The surface this nanobody covers on its target, a DUF3572 domain-containing protein from Hyphomicrobiales, is built from helices and a loop near the C terminus, with nonpolar patches lying among charged and polar side chains.

Target sequence: MNSSEETAIAILGWLANEPELLGRFLALTGTDPSSLRHAAADPGFLAGVVDFLMGHEPTLLAFCAATGTRPEDVVRAHAVLSGPDNPGDF

Starting nanobody: EVQLVESGGGLVQPGGSLTLSCAASGFNLSDFNMAWYRQAPGKKRELVAYITKIGLTAYMKSVKGRFTISRDNAKNSVYLQMNSLRAEDTAVYYCAAKGPFFKDWYWGQGTLVTVSS

This is the structural model for those sequences.
Amino acid sequence: MNSSEETAIAILGWLANEPELLGRFLALTGTDPSSLRHAAADPGFLAGVVDFLMGHEPTLLAFCAATGTRPEDVVRAHAVLSGPDNPGDF
Amino acid sequence: EVQLVESGGGLVQPGGSLTLSCAASGFNLSDFNMAWYRQAPGKKRELVAYITKIGLTAYMKSVKGRFTISRDNAKNSVYLQMNSLRAEDTAVYYCAAKGPFFKDWYWGQGTLVTVSS
């Protein structure tokens, strides 16, 4: 598992303790709460988790403050997981 | 119709600078995350720089500190300022837009940058 996938999973883990945000994310993606663990193994789903966080700066900053993650690392994970090509030394 | 048109490529000496521009039409750039990719001859296309719709940025390690991605939503454009250019920066540079959640990328046609003595 690469560092971008680890970041995405950290976001998902954080969302699991944020019921309102998690509910909005699940509604947006059409994901049933009972299938969440299975969906977390899907790289496309993980890209979506990071995209959700990136869509609202206060949410992004809250995650970063809560977990010690730098905003740049979240942006990098978004770029890598969303990109169609090999990230190289990105 | 969605279009991305790159410009500003050309021949430059090592250590020189270029500014690439990407003009978007058919959509509002402010709704999109934007990127520059590059492809050198015989190599795979690689991500160079990324800017989110809220202005946060990330860079390929070998260009960090030399390249700056920026956006001007009023002009519906994104830019790549390239400084301290090296021969290994020679490539076709592509502007790309990432659409909303789960959408594919939209691509420009590319602009050639050649760094040579």

All structures and binding effects here are computed, and none has been tested by experiment. Numbering is sequential along each chain, and residues belong to the nanobody unless marked as the target's.

The first mutant has serine in place of Tyr50 and tyrosine in place of Phe101. Tyr50, in CDR2, lies against target Val75, His78 and Ala79 and hydrogen-bonds to the histidine; Phe101, in CDR3, contacts target Phe25, Thr29, Gly48 and Asp51. Predicted affinity falls. The nanobody shifts, Ser50 only grazes target Val75, and Tyr101 meets target Leu28, Phe52 and Gly55. Either the lost ring or the added hydroxyl at 101 could be responsible.

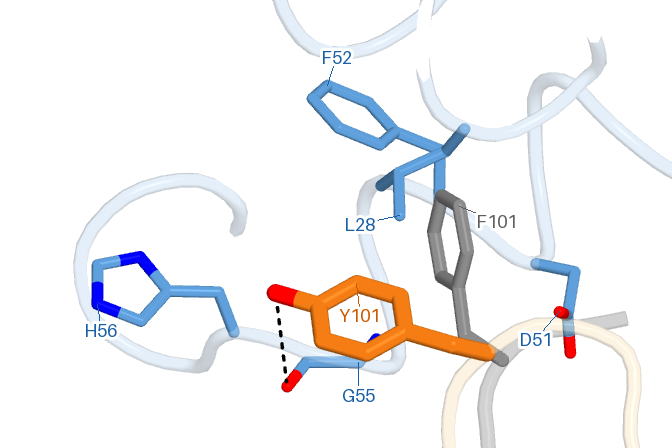
Tyrosine (orange) in place of Phe101 (gray, overlaid on the new pose), with target Leu28, Phe52 and Gly55 (blue). Here and below, any dashes link polar atoms that lie close in one sampled model; the text goes by what most predictions agree on, which may be fewer bonds.

Again from the starting design, CDR2 receives leucine in place of Tyr50 and valine in place of both Thr52 and Thr57. Near the tyrosine's site, Thr52 touches target Met54 and Val75, while Thr57 skims target Glu72 and Val75. Predicted affinity decreases sharply. No reliable complex emerges, so the new contacts are unknown.

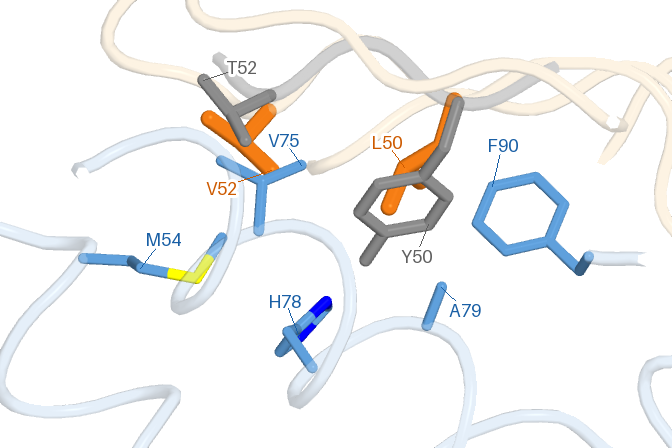
Leucine in place of Tyr50 and valine in place of Thr52, with target Met54, Val75 and His78.

Asparagine in place of Tyr50, with valine in place of Thr52, alters the same contacts around target Val75. This mutant is expected to be a much weaker binder. Its placement is uncertain; asparagine can form hydrogen bonds but probably cannot replace a ring's broad surface.

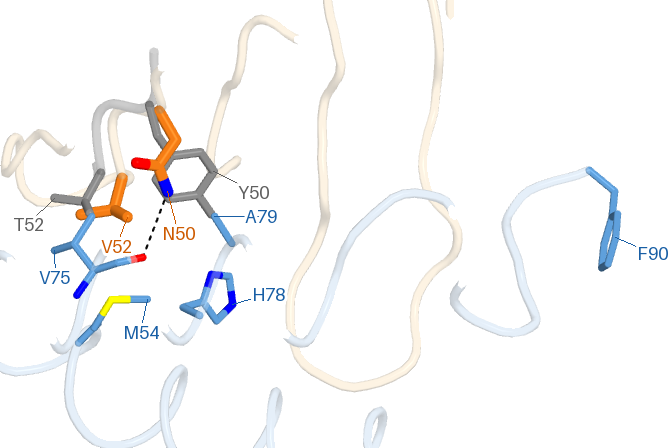
Asparagine in place of Tyr50 and valine in place of Thr52, with target Val75, His78 and Ala79.

The next mutant puts alanine in place of Thr52, against target Met54 and Val75, and asparagine in place of Pro100, a CDR3 residue without a lasting contact. Predicted affinity rises, making this the best design so far. Ala52 only brushes those two residues, and Asn100 lightly touches target Asp51. These contacts do not explain the gain, though removing proline may let CDR3 settle differently.

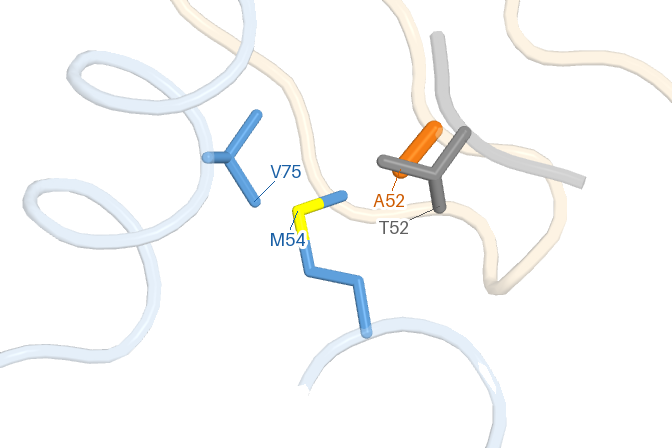
Alanine in place of Thr52, with target Met54 and Val75.

Onto this design go phenylalanine in place of Lys53, asparagine in place of Thr57 and glutamine in place of Phe101. The first two make little or no contact, but Phe101 now rests on target Leu28, Asp51 and Phe52. The combination is predicted to impair binding severely. No dependable pose results, plausibly because polar glutamine suits that largely nonpolar patch poorly.

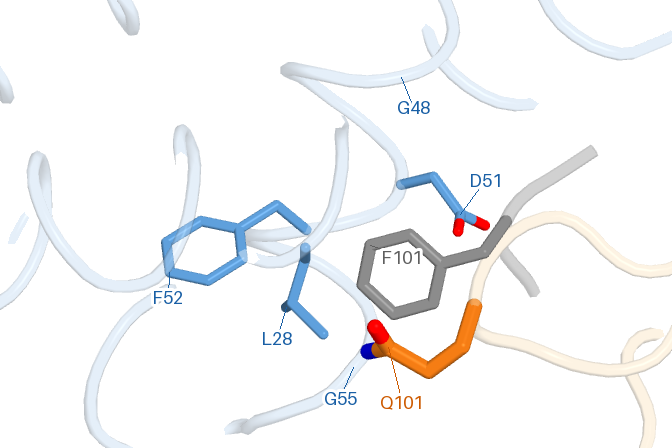
Glutamine in place of Phe101, with target Leu28, Asp51 and Phe52.

Another mutant carries glutamate in place of Ala58 and aspartate in place of Tyr59, both in CDR2. Ala58 sits against target Arg76 and Phe90, and Tyr59 makes a backbone hydrogen bond to that arginine. Predicted affinity falls steeply, and the binding mode is unresolved. Even near an arginine, stripping water from two carboxylates may cost too much.

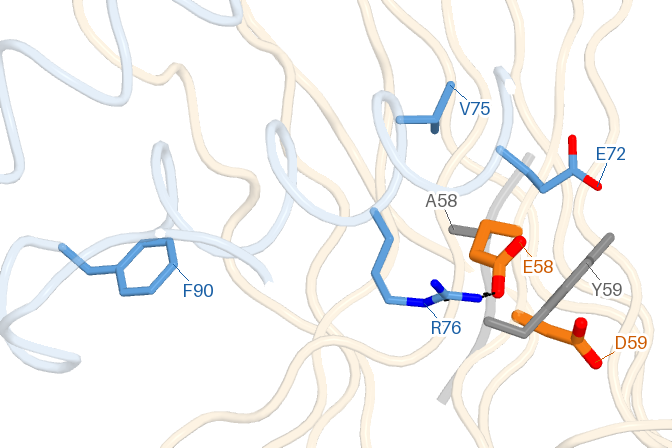
Glutamate in place of Ala58 and aspartate in place of Tyr59, with target Arg76 and Phe90.

Next come threonine in place of Asn33 in CDR1 and asparagine in place of Ile54 in CDR2. Asn33 grazes target Met54 and His78, and Ile54 grazes target Met54 and Leu60. A weaker binder is expected. Thr33 gains contact with target His78, but Asn54 remains loosely engaged and Lys61 loses its backbone hydrogen bond to target Asp89. An amide may be a poor partner for methionine and leucine.

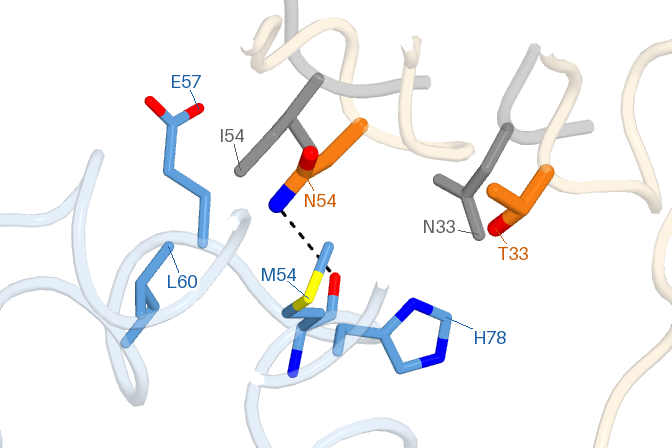
Asparagine in place of Ile54 and threonine in place of Asn33, with target Met54, Leu60 and His78.

Isoleucine in place of Tyr50 and leucine in place of Ala58 alter contacts around target His78 and Arg76; they come with asparagine in place of Phe102, which touches target Thr29 and Gly48. Predicted affinity decreases. Ile50 keeps only target Val75, Leu58 trades target Phe90 for Val75, and Asn102 makes no stable contact. Lost aromatic packing may outweigh a new salt bridge from Lys98 to target Asp51.

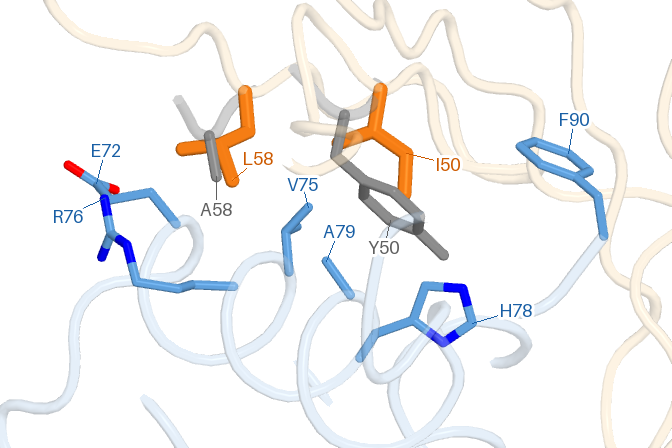
Isoleucine in place of Tyr50 and leucine in place of Ala58, with target Val75, Arg76 and His78.

Arginine in place of Lys103 changes a CDR3 position with no persistent target partner. Predicted affinity is essentially unchanged. The arginine finds no partner either and is not kept.

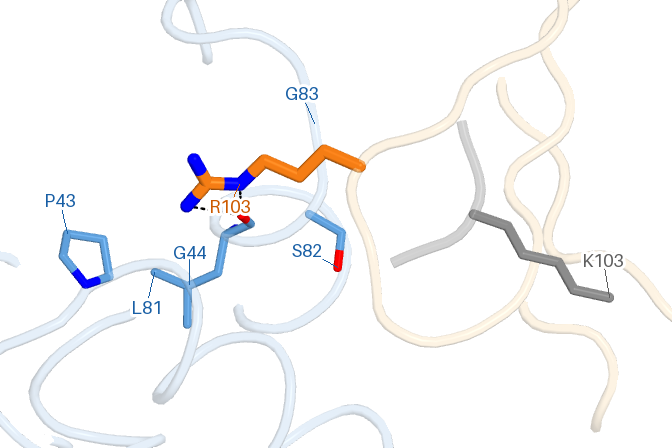
Arginine in place of Lys103, old and new overlaid, with target Pro43, Gly44 and Ser82.

Tyrosine in place of Ala58, beside target Arg76 and Phe90, is paired with alanine in place of Lys98, a CDR3 residue that skims target Ser82. The pair is predicted to impair binding greatly. No convincing complex forms; the tyrosine may be too bulky, though the lost charge could also matter.

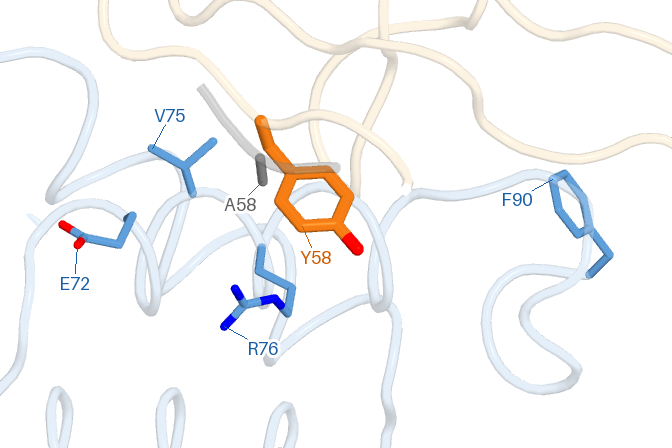
Tyrosine in place of Ala58, with target Val75, Arg76 and Phe90.

Leucine in place of both Tyr50 and Phe101 exchanges the rings lying against target Val75 and Phe52, respectively. Predicted affinity falls markedly, leaving no trustworthy pose. Hydrophobicity alone seems insufficient at one or both sites.

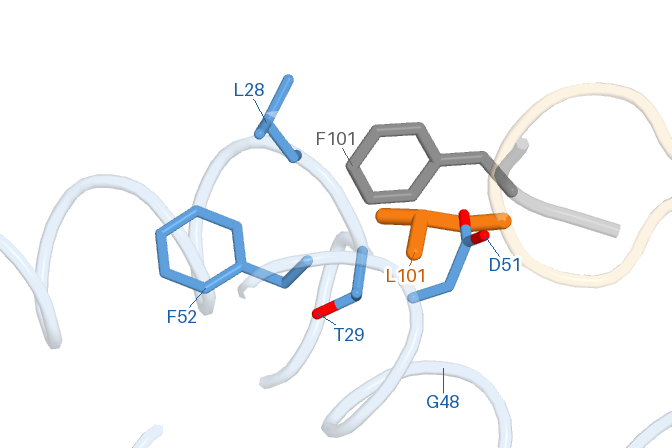
Leucine in place of Phe101, with target Leu28, Asp51 and Phe52.

Methionine in place of Ile54 lengthens a side chain that just reaches target Met54 and Leu60. Predicted affinity holds about level. The methionine makes fuller contact with both and with target Glu57, to no evident benefit, so isoleucine stays.

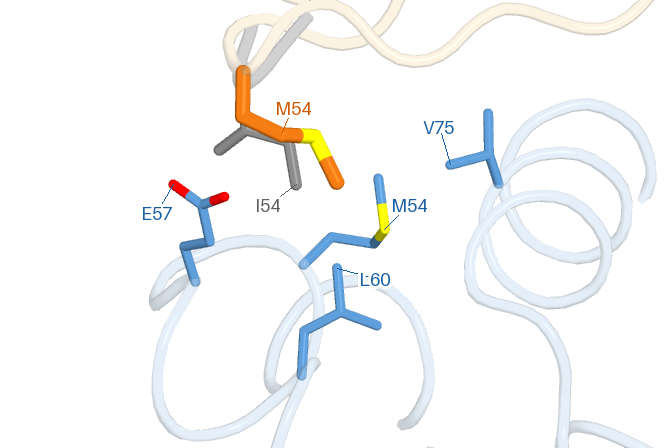
Methionine in place of Ile54, with target Met54, Glu57 and Leu60.

The following mutant has arginine in place of Lys98, whose only contact is a light one with target Ser82. Predicted affinity increases greatly, and this becomes the best design so far. Arg98 forms a salt bridge with target Asp51 while resting on target Ser82; its long side chain and broad guanidinium group probably let it span the two. Tyr50 also closes onto target His78, and Ile54 onto target Met54.

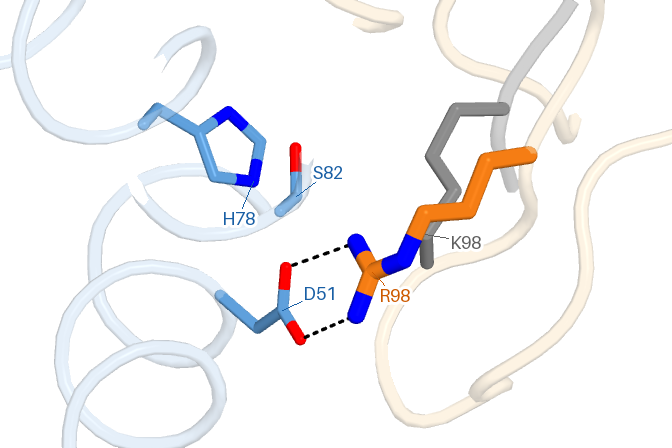
Arginine in place of Lys98, with target Asp51, His78 and Ser82.

Isoleucine in place of Leu29, a CDR1 residue outside the interface, accompanies lysine in place of Arg98, the partner of target Asp51 and Ser82. A much weaker binder is expected. Lys98 touches the serine but loses the salt bridge. Together with the preceding mutant, this suggests that geometry matters as well as charge.

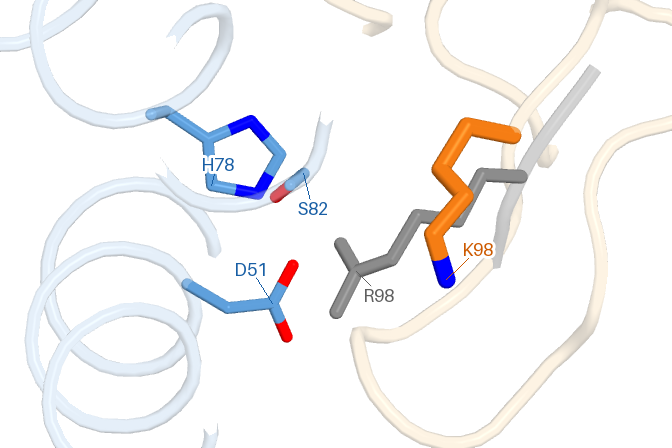
Lysine in place of Arg98, with target Asp51, His78 and Ser82.

A further mutant combines asparagine in place of Tyr59, isoleucine in place of Arg98 and arginine in place of Phe101. Tyr59 bonds to target Arg76, while the other two converge on target Asp51. Predicted affinity decreases steeply. Asn59 preserves the backbone hydrogen bond, but Ile98 cannot form a salt bridge, and Arg101 moves to target Asp42 and Gly44. New salt bridges, from Arg101 to target Asp42 and Lys53 to target Asp51, apparently cannot compensate.

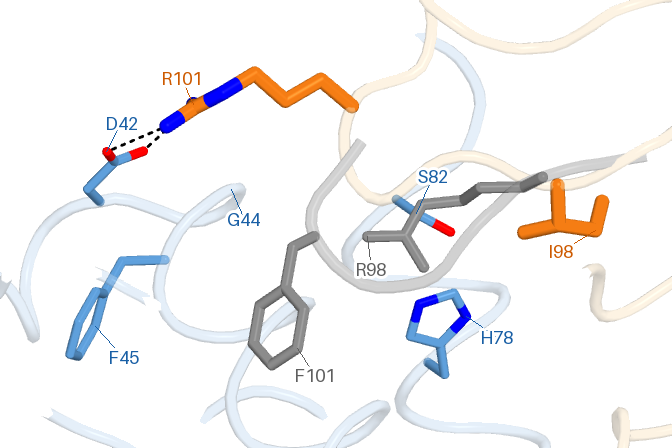
Arginine in place of Phe101 and isoleucine in place of Arg98, old and new overlaid, with target Asp42, Gly44 and Ser82.

Threonine in place of Tyr50, serine in place of Phe101 and threonine in place of Trp105 are tried together. The first two meet the patches around target His78 and Phe52; Trp105, in CDR3, covers target Ser82, Gly83 and Pro84 and hydrogen-bonds to the serine's backbone. The set is predicted to impair binding severely. The nanobody cannot be placed reliably, probably because small polar groups cannot replace so much aromatic surface.

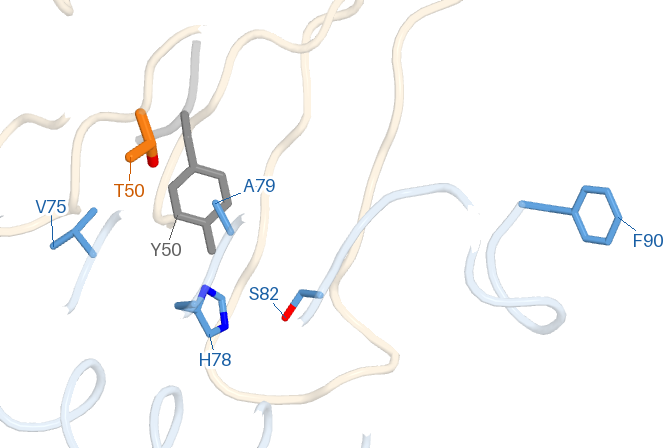
Threonine in place of Tyr50, with target Val75, His78 and Ala79.

Another mutant has isoleucine in place of Lys53, methionine in place of Ile54 and serine in place of Phe102. Lys53 grazes target Met54, Ile54 contacts target Met54 and Glu57, and Phe102 by now has no stable partner. Predicted affinity rises, and all three are kept. The new methionine also reaches target Leu60, while Ile53 and Ser102 make no lasting contact. Wider packing may help, but methionine alone made little difference earlier, so the credit cannot be assigned.

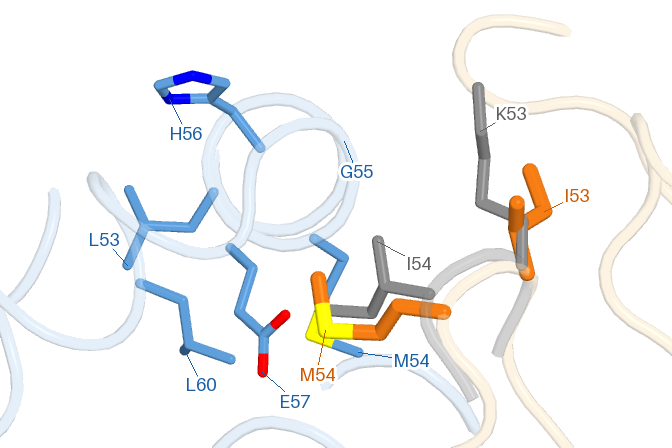
Methionine in place of Ile54 and isoleucine in place of Lys53, with target Met54, Glu57 and Leu60.

This is the best design overall, expected to be a far stronger binder than the start. It carries Ala52, Ile53, Met54, Arg98, Asn100 and Ser102.

Final nanobody: EVQLVESGGGLVQPGGSLTLSCAASGFNLSDFNMAWYRQAPGKKRELVAYIAIMGLTAYMKSVKGRFTISRDNAKNSVYLQMNSLRAEDTAVYYCAARGNFSKDWYWGQGTLVTVSS

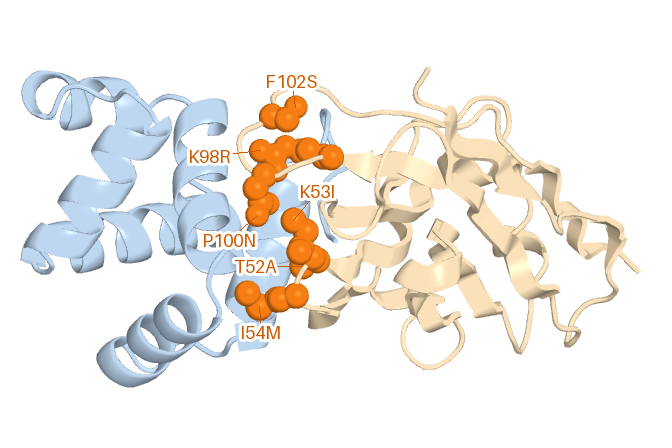
The final complex, with the target pale blue, the nanobody pale orange and the substituted side chains as orange spheres.

For this target, the predictions most clearly favor arginine at 98, linking target Asp51 and Ser82. Around it they favor aromatic side chains: Tyr50 on target Val75, His78 and Ala79, Phe101 on the patch around target Leu28 and Phe52, and Trp105 near target Pro84, although each was replaced only alongside other substitutions. Framework Leu47 and Trp107 add packing on target Phe90 and Pro84, respectively. More tentatively, the models favor small residues at 52 and 58, a nonpolar one at 54, and asparagine at 100, which ends up hydrogen-bonded to target His78. They argue against lysine or nonpolar residues at 98, bulky or acidic groups at 58, and trading the interface rings for polar or aliphatic side chains.